Designing a nanobody against Yarrowia YALI0C03201p

The surface covered by this nanobody consisted mainly of beta strands, with an adjoining loop and a little of one helix. It mixed basic and acidic side chains with hydrophobic ones. The target was YALI0C03201p from Yarrowia, and the sequence used may be one domain of that protein.

Target sequence: MSAALREIRFHLCQNGSSSAPLRQFVKNQIGAFQKANPSTKVLVREANGVKPIVFARFDHGHESKIGLDVSSEKEVAERVKSLIEAK

Starting nanobody: EVQLLESGGGLVQPGGSLRLSCAASGRTFSIDDMAWFRQAPGKERELVSEIDDYGSTFYADSVKGRFTISRDNSKNTLYLQMNSLKPEDTAVYYCNAFVFENNMYPDYWGQGTLVTVSS

Backbone model:
């Protein structure tokens, strides 16, 4: 009955500097995230010119998003955690 | 495995409309979020629009208000209604879908359909 995280979706540009911390997060941490959350859809969409952003969808269709144009992989991880733990 | 086949492209005058379709076949129950991309001559492929399995949509700023993405999950078909077409919309349009595979969501691409907007 908890508000389970159903989907987490990332947009990132494969070449843009604003997406570089997110690219590192995906490279280094997303596999472990998926293993820890086996029933969550984890989608990574690489597209030219997109701003780095993450969308989270929970039970009952609730969706939130947060920008990931931050200076480090650590800050990306903190914002992702903040998004999925929002109360 | 999933195959994606686009159709509906063609030559149209500025201000005109086209409706693109993308028929999915194969392991279609594994298909998740779908999208339209386009690639104009001499440019990199860009995201046009995206729709998730819940119906939530995304549009690039350049097409917002003119294009409408939709999907019919019973027919495993993705659509793009393109209105108020401009010469800048000339491109090969590609269907893309995330497919659940090995507890991950890799994507698949169609072969593309050409849209030409010229006066």
């Amino acid at each position: 009955m908890s508000a389970a995280l159903r989907e987490i979706r990332f947009h990132l540009c494969q070449n843009g500097s604003s997406s570089a911390p997110l690219r590192q997060f995906v490279k280094n941490q997303i596999g472990a995230f998926q293993k820890a959350n086996p029933s969550t859809k984890v989608l990574v969409r690489e597209a030219n010119g997109v701003k780095p952003i993450v969308f989270a969808r929970f039970d009952h269709g609730h969706e939130s998003k947060i920008g990931l144009d931050v200076s480090s992989e650590k800050e990306v991880a903190e914002r992702v955690k903040s998004l999925i733990e929002a109360k | 495995e999933v195959q994606l086949l686009e159709s509906g492209g063609g030559l149209v005058q500025p201000g005109g409309s086209l409706r693109l379709s993308c028929a999915a076949s194969g392991r279609t129950f594994s298909i998740d979020d779908m999208a339209w991309f386009r690639q104009a001559p001499g440019k990199e492929r860009e995201l046009v629009s995206e729709i998730d399995d819940y119906g939530s949509t995304f549009y690039a700023d350049s097409v917002k208000g003119r294009f409408t993405i939709s999907r019919d999950n019973s027919k495993n078909t993705l659509y793009l209604q393109m209105n108020s077409l401009k010469p800048e919309d000339t491109a090969v349009y590609y269907c893309n879908a995330f497919v659940f595979e090995n507890n991950m969501y890799p994507d698949y691409w169609g072969q593309g359909t050409l849209v030409t907007v010229s006066s």

All structures and changes in binding here were predicted by computation, not measured. Residues are numbered sequentially along each chain, without an antibody numbering scheme. Each design was made from the best one so far, called the template, and compared with it. Mutations always refer to the binder.

1. The sequence containing A35I, in CDR1, was predicted to bind the target more loosely than the starting nanobody. Neither version could be placed reliably on the target, so no contact explained why the larger, branched side chain fared worse. The starting sequence remained the template.

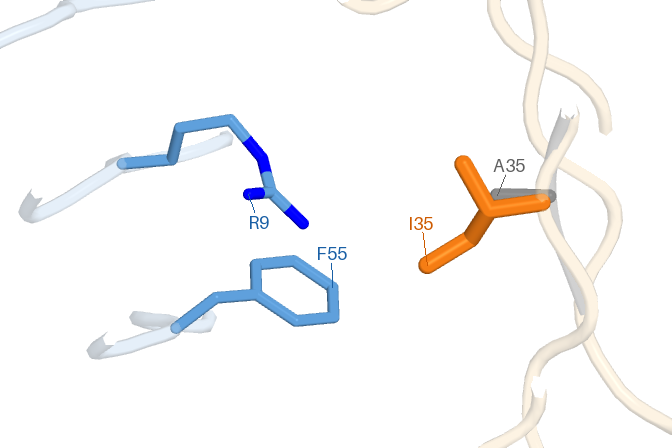
A35I near target Arg9 and Phe55, with the old binder laid onto the new pose; in close-ups, old side chains are gray, new ones orange and target residues blue. Throughout, dashed lines are the polar contacts of just the one model drawn; only those that persist from model to model count as bonds in the text.

2. In the model, D52T and Y54F together rendered the binder stickier toward the target. A well-defined complex appeared, with these CDR2 residues at the interface: Thr52 lay against target Arg9, and Phe54 against target Arg57 and Gly61. Threonine removed a negative charge near an acidic patch, while an aromatic ring suits the flat face of an arginine. Either might have helped, and both were carried forward.

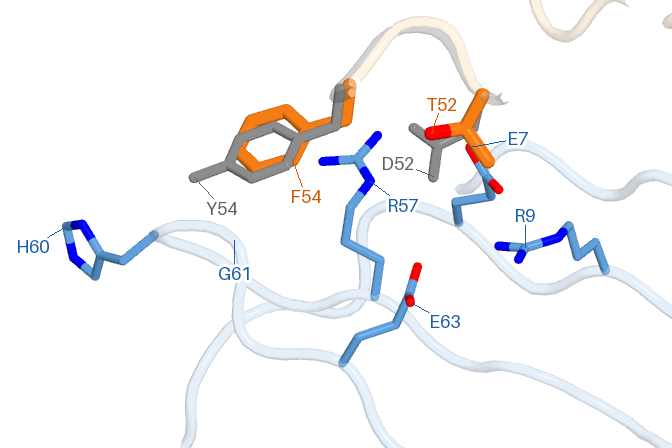
D52T and Y54F with target Glu7, Arg9, Arg57, His60, Gly61 and Glu63.

3. The binder bearing F98I, in CDR3, outperformed the template in predicted binding. Phe98 had rested on target Leu43 and Arg45, whereas Ile98 kept only Arg45. Binder Asp33 gained a salt bridge to Arg45, and binder Tyr105 packed against target Val42 and hydrogen-bonded to its backbone. Binder Asp32 and Asp33 no longer sat close to the like-charged target Glu7, although Asp32 lost its packing on target Lys41. The smaller side chain probably let the surfaces settle together better, and Ile98 joined the template.

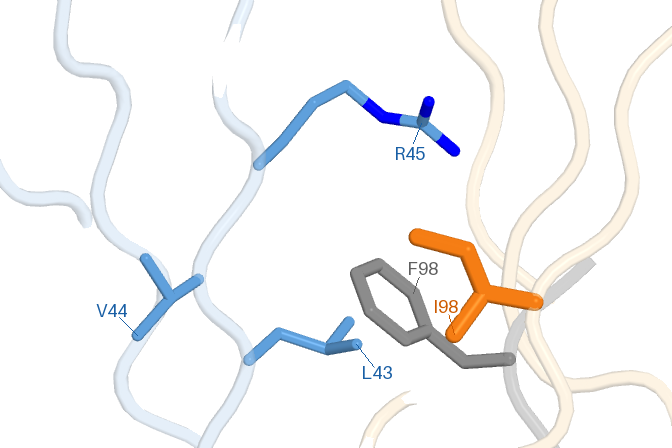
F98I with target Leu43, Val44 and Arg45.

4. The D33E variant, in CDR1, was set against the template, and its computed binding was inferior. Glu33 preserved the salt bridge to target Arg45, but binder Phe37 came away from target Ala47, binder Glu50 stopped packing against target Arg9, and binder Tyr105 lost its backbone hydrogen bond. Binder Asp32 returned to target Lys41, but also to the repelling Glu7. One extra methylene apparently shifted the wider interface, so Asp33 stayed.

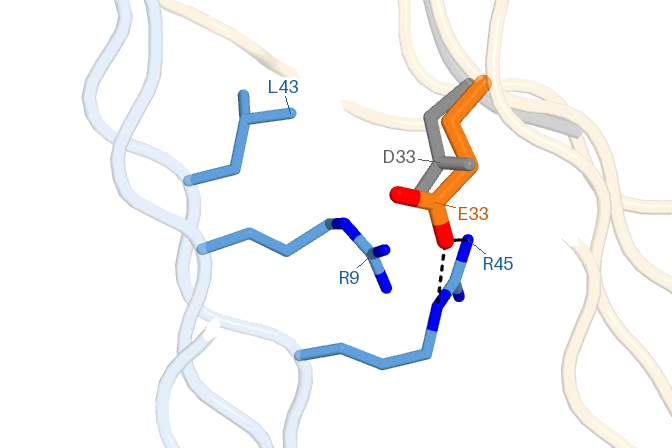
D33E with target Arg9, Leu43 and Arg45.

5. The sequence containing T52D in CDR2 and F100V in CDR3 was predicted to bind much more loosely. Thr52 had contacted target Arg9, and Phe100 had covered target Lys41 and Leu43, but the variant had no dependable placement. Restoring a negative charge near target Glu7 could have hurt, as could shrinking a hydrophobic contact. Neither mutation was kept.

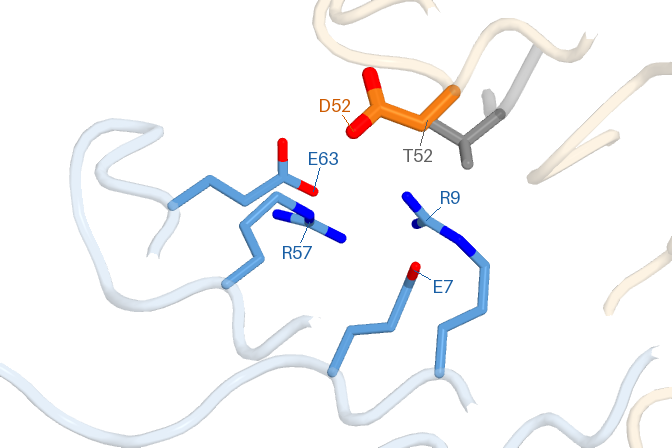
T52D with target Glu7, Arg9, Arg57 and Glu63.

6. N103H, in CDR3, rendered the modelled binder far less sticky. Asn103 had only grazed target Gln34, yet with histidine the binding arrangement became uncertain. So faint a contact did not explain a loss that large. Asn103 was retained.

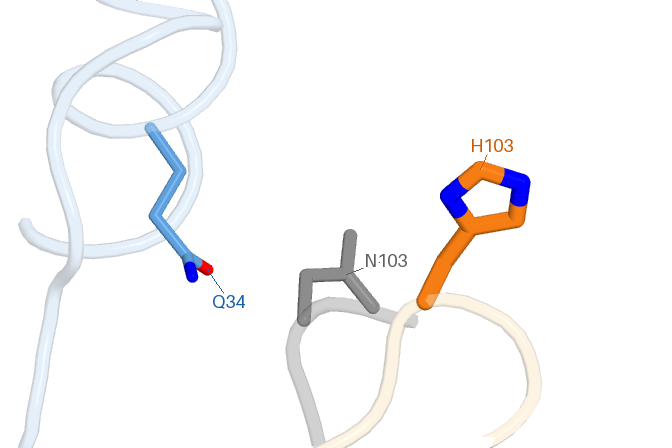
N103H with target Gln34, the variant laid onto the earlier pose.

7. The binder bearing S56E in CDR2 and Y105I in CDR3 fell far short of the template in the prediction. Ser56 had hydrogen-bonded to target Glu63, while Tyr105 had bonded to the backbone of target Val42 and packed against Val42 and Leu43. No reliable complex remained. Glutamate would face another acid, and isoleucine has no side-chain hydrogen-bond donor, so either could have contributed. Both were dropped.

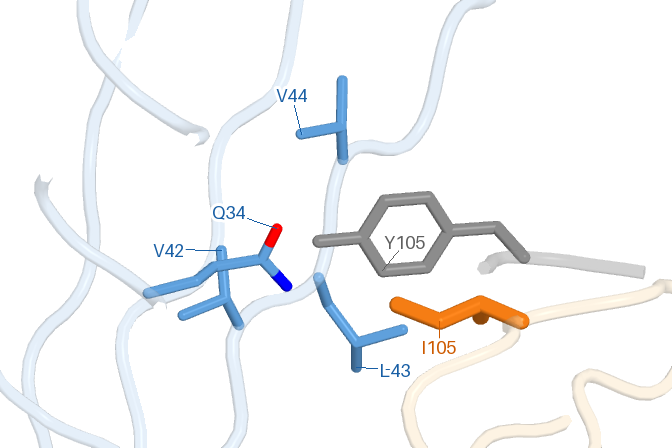
Y105I with target Gln34, Val42, Leu43 and Val44, the variant laid onto the earlier pose.

8. Set against the template, the D107K variant in CDR3 showed superior predicted binding. Asp107 had made no consistent contact, and Lys107 just brushed target Val44. Binder Asp32 regained packing against target Lys41, while framework Leu47 lost contact with target Arg45. These small shifts explained little, though a long, positive side chain might suit exposed backbone carbonyls better than an acid would. Lys107 was carried forward.

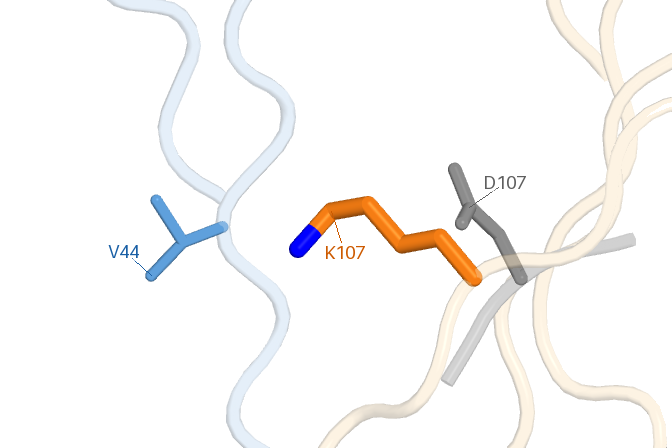
D107K with target Val44.

9. The sequence containing N96K, in CDR3, was computed to bind much more loosely. Asn96 had hydrogen-bonded to target Arg45, and the lysine variant could not be positioned with confidence. A longer side chain unable to accept that bond, and sharing the arginine's charge, was a likely mismatch. The template kept Asn96.

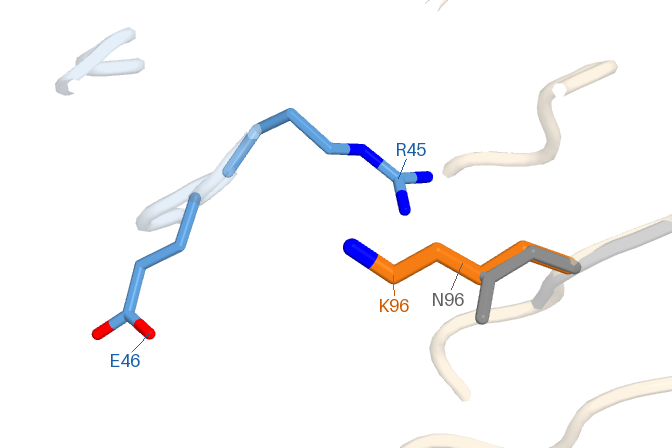
N96K with target Arg45 and Glu46, the variant laid onto the earlier pose.

10. In the prediction, D32R in CDR1 and T52K in CDR2 made the binder far less sticky. Asp32 had packed and formed a salt bridge with target Lys41, and Thr52 had rested on target Arg9. The variant lacked a well-defined complex. Each mutation put a positive charge where a basic target residue had been the partner, so repulsion was plausible at either site. Both were discarded.

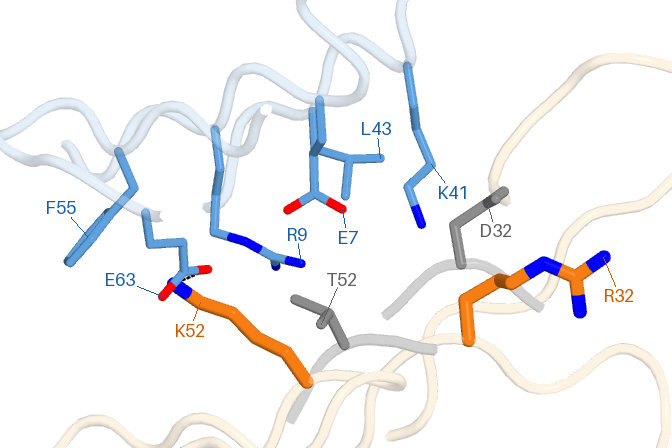
D32R and T52K with target Glu7, Arg9, Lys41, Leu43, Phe55 and Glu63.

11. The binder bearing F58H in CDR2 and Y105R in CDR3 was predicted to outperform the template. His58 packed against target His11, as Phe58 had. Tyr105 had hydrogen-bonded to target Gln34 and the Val42 backbone and packed against Val42 and Leu43, whereas Arg105 only skimmed those residues and Lys41. Meanwhile, binder Lys107 gained a hydrogen bond to the backbone of target Val44. That might have compensated, but the contacts did not clearly explain the gain. Both mutations entered the template, with neither credited alone.

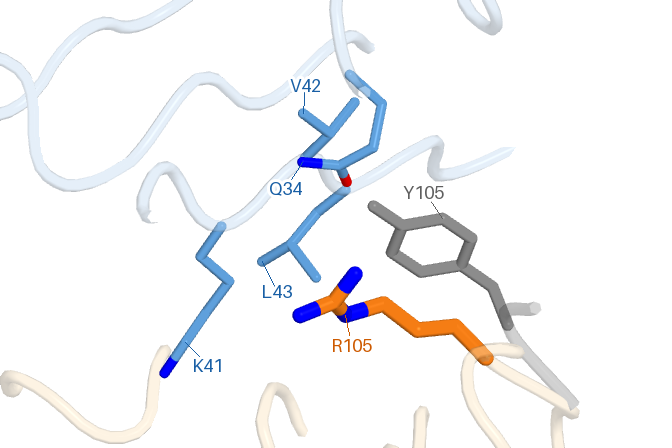
Y105R with target Gln34, Lys41, Val42 and Leu43.

12. The variant with D32Q in CDR1 and T52N in CDR2 had far inferior computed binding. Gln32 still lay against target Lys41 but could not form the salt bridge. Asn52 traded threonine's contact with target Arg9 for packing and a hydrogen bond with target Glu7, and binder Arg105 gained a bond to the backbone of target Val42. The new hydrogen bonds apparently did not repay the lost charge pair, the lost Arg9 contact, or both. The template was unchanged.

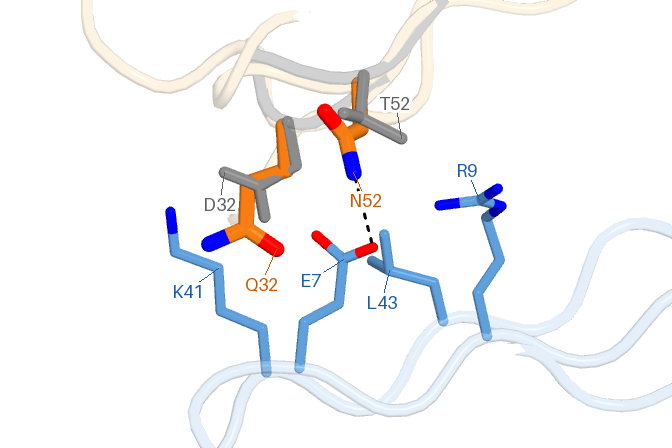
D32Q and T52N with target Glu7, Arg9, Lys41 and Leu43.

13. The sequence containing N96W, in CDR3, was predicted to bind far more loosely. The hydrogen bond from Asn96 to target Arg45 gave way to an unresolved binding arrangement. Uncharged tryptophan fared poorly, as lysine had, which suggested that the site needed a small hydrogen-bond acceptor and that charge was not the whole story. Asn96 stayed.

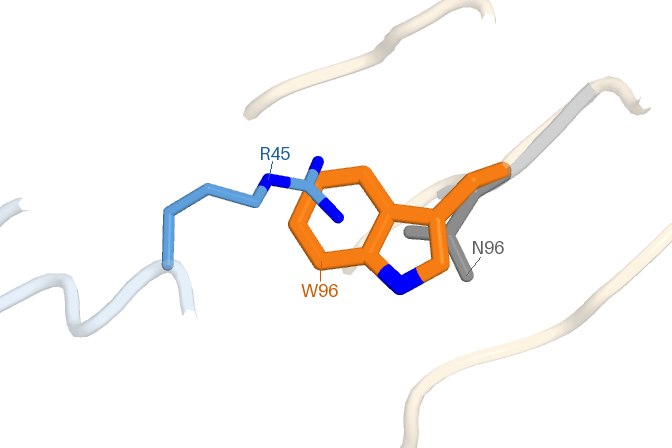
N96W with target Arg45, the variant laid onto the earlier pose.

14. S56Y, in CDR2, left the modelled binder much less sticky. Ser56 had hydrogen-bonded to target Glu63, and with tyrosine no trustworthy placement emerged. Both residues carry a hydroxyl, but tyrosine holds it much farther from the backbone, on a ring that probably crowded the site. Serine was kept.

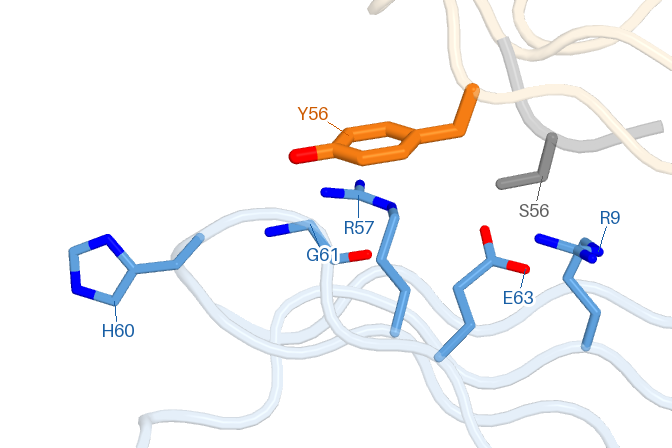
S56Y with target Arg9, Arg57, His60, Gly61 and Glu63.

15. The binder bearing F54E in CDR2 and I98E in CDR3 greatly underperformed the template in predicted binding. Phe54 had packed against target Arg57 and Gly61, and Ile98 against target Arg45. The variant had no reliable pose, even though each new acid replaced the neighbor of an arginine. Nonpolar packing probably mattered more than potential charge pairing at one or both sites. Neither mutation was adopted.

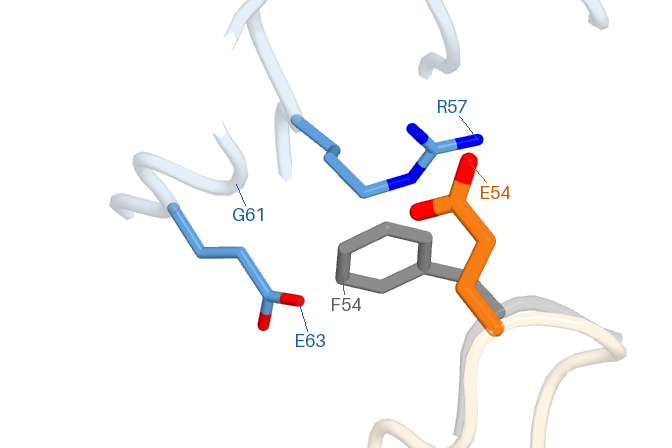
F54E with target Arg57, Gly61 and Glu63, the variant laid onto the earlier pose.

16. Compared with the template, the CDR2 variant carrying F54W and S56H had far inferior predicted binding. Trp54 kept the contacts with target Arg57 and Gly61 and added Glu63. His56 hydrogen-bonded to target Arg9 and packed against target Phe55 and Glu63, but serine's hydrogen bond to Glu63 was gone. That loss, or crowding by two larger side chains, may have outweighed the added contacts. Both mutations were set aside.

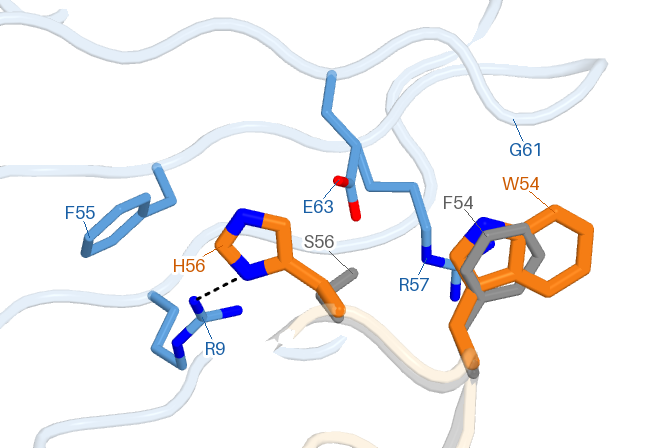
F54W and S56H with target Arg9, Phe55, Arg57, Gly61 and Glu63.

The best overall was design 11, carrying D52T, Y54F, F58H, F98I, Y105R and D107K. It had a confidently modelled interface and was predicted to bind far better than the starting nanobody.

Final sequence: EVQLLESGGGLVQPGGSLRLSCAASGRTFSIDDMAWFRQAPGKERELVSEITDFGSTHYADSVKGRFTISRDNSKNTLYLQMNSLKPEDTAVYYCNAIVFENNMRPKYWGQGTLVTVSS

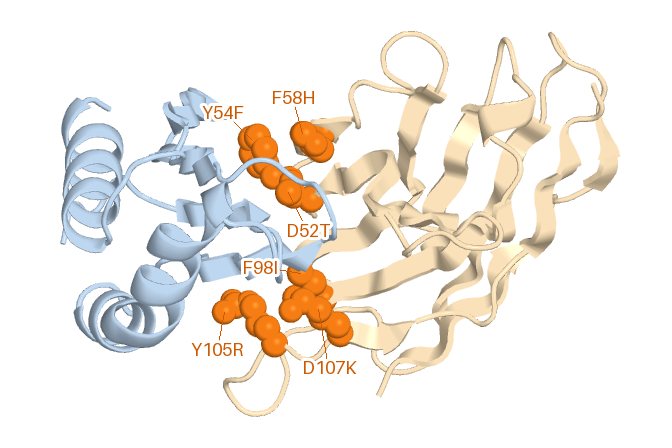
The whole final complex, with the target pale blue, the binder pale orange and side chains that differ from the start shown as orange spheres.

For this target, the predictions favored acids and compact side chains arranged around its basic residues. Target Arg45 was central, forming salt bridges with binder Asp33 and Glu50, hydrogen-bonding to Asn96, and packing against Ile98 and framework Phe37. Binder Glu50 also engaged target Arg9 and His11, while binder Asp32 and Asp53 paired with target Lys41, although Asp53 remained close to target Glu7. Framework Glu44 and Leu47 extended the interface over target Ala47, Asn48 and Val50.

In CDR2, the favored combination was a small, neutral Thr52 against target Arg9, an aromatic Phe54 over target Arg57 and Gly61, a short Ser56 bonding to target Glu63, and a ring at 58 against target His11. In CDR3, the predictions preferred isoleucine to phenylalanine at 98, and lysine to aspartate at 107, beside the backbone of target Val44.

They argued against enlarging binder positions 33, 56 and 96, and against N103H and, with less structural support, A35I. Removing the acid at 32, adding charge at 52, and placing acids at 54 or 98 also looked unfavorable, though these were only tested in pairs. Extra contacts alone did not ensure better predicted binding.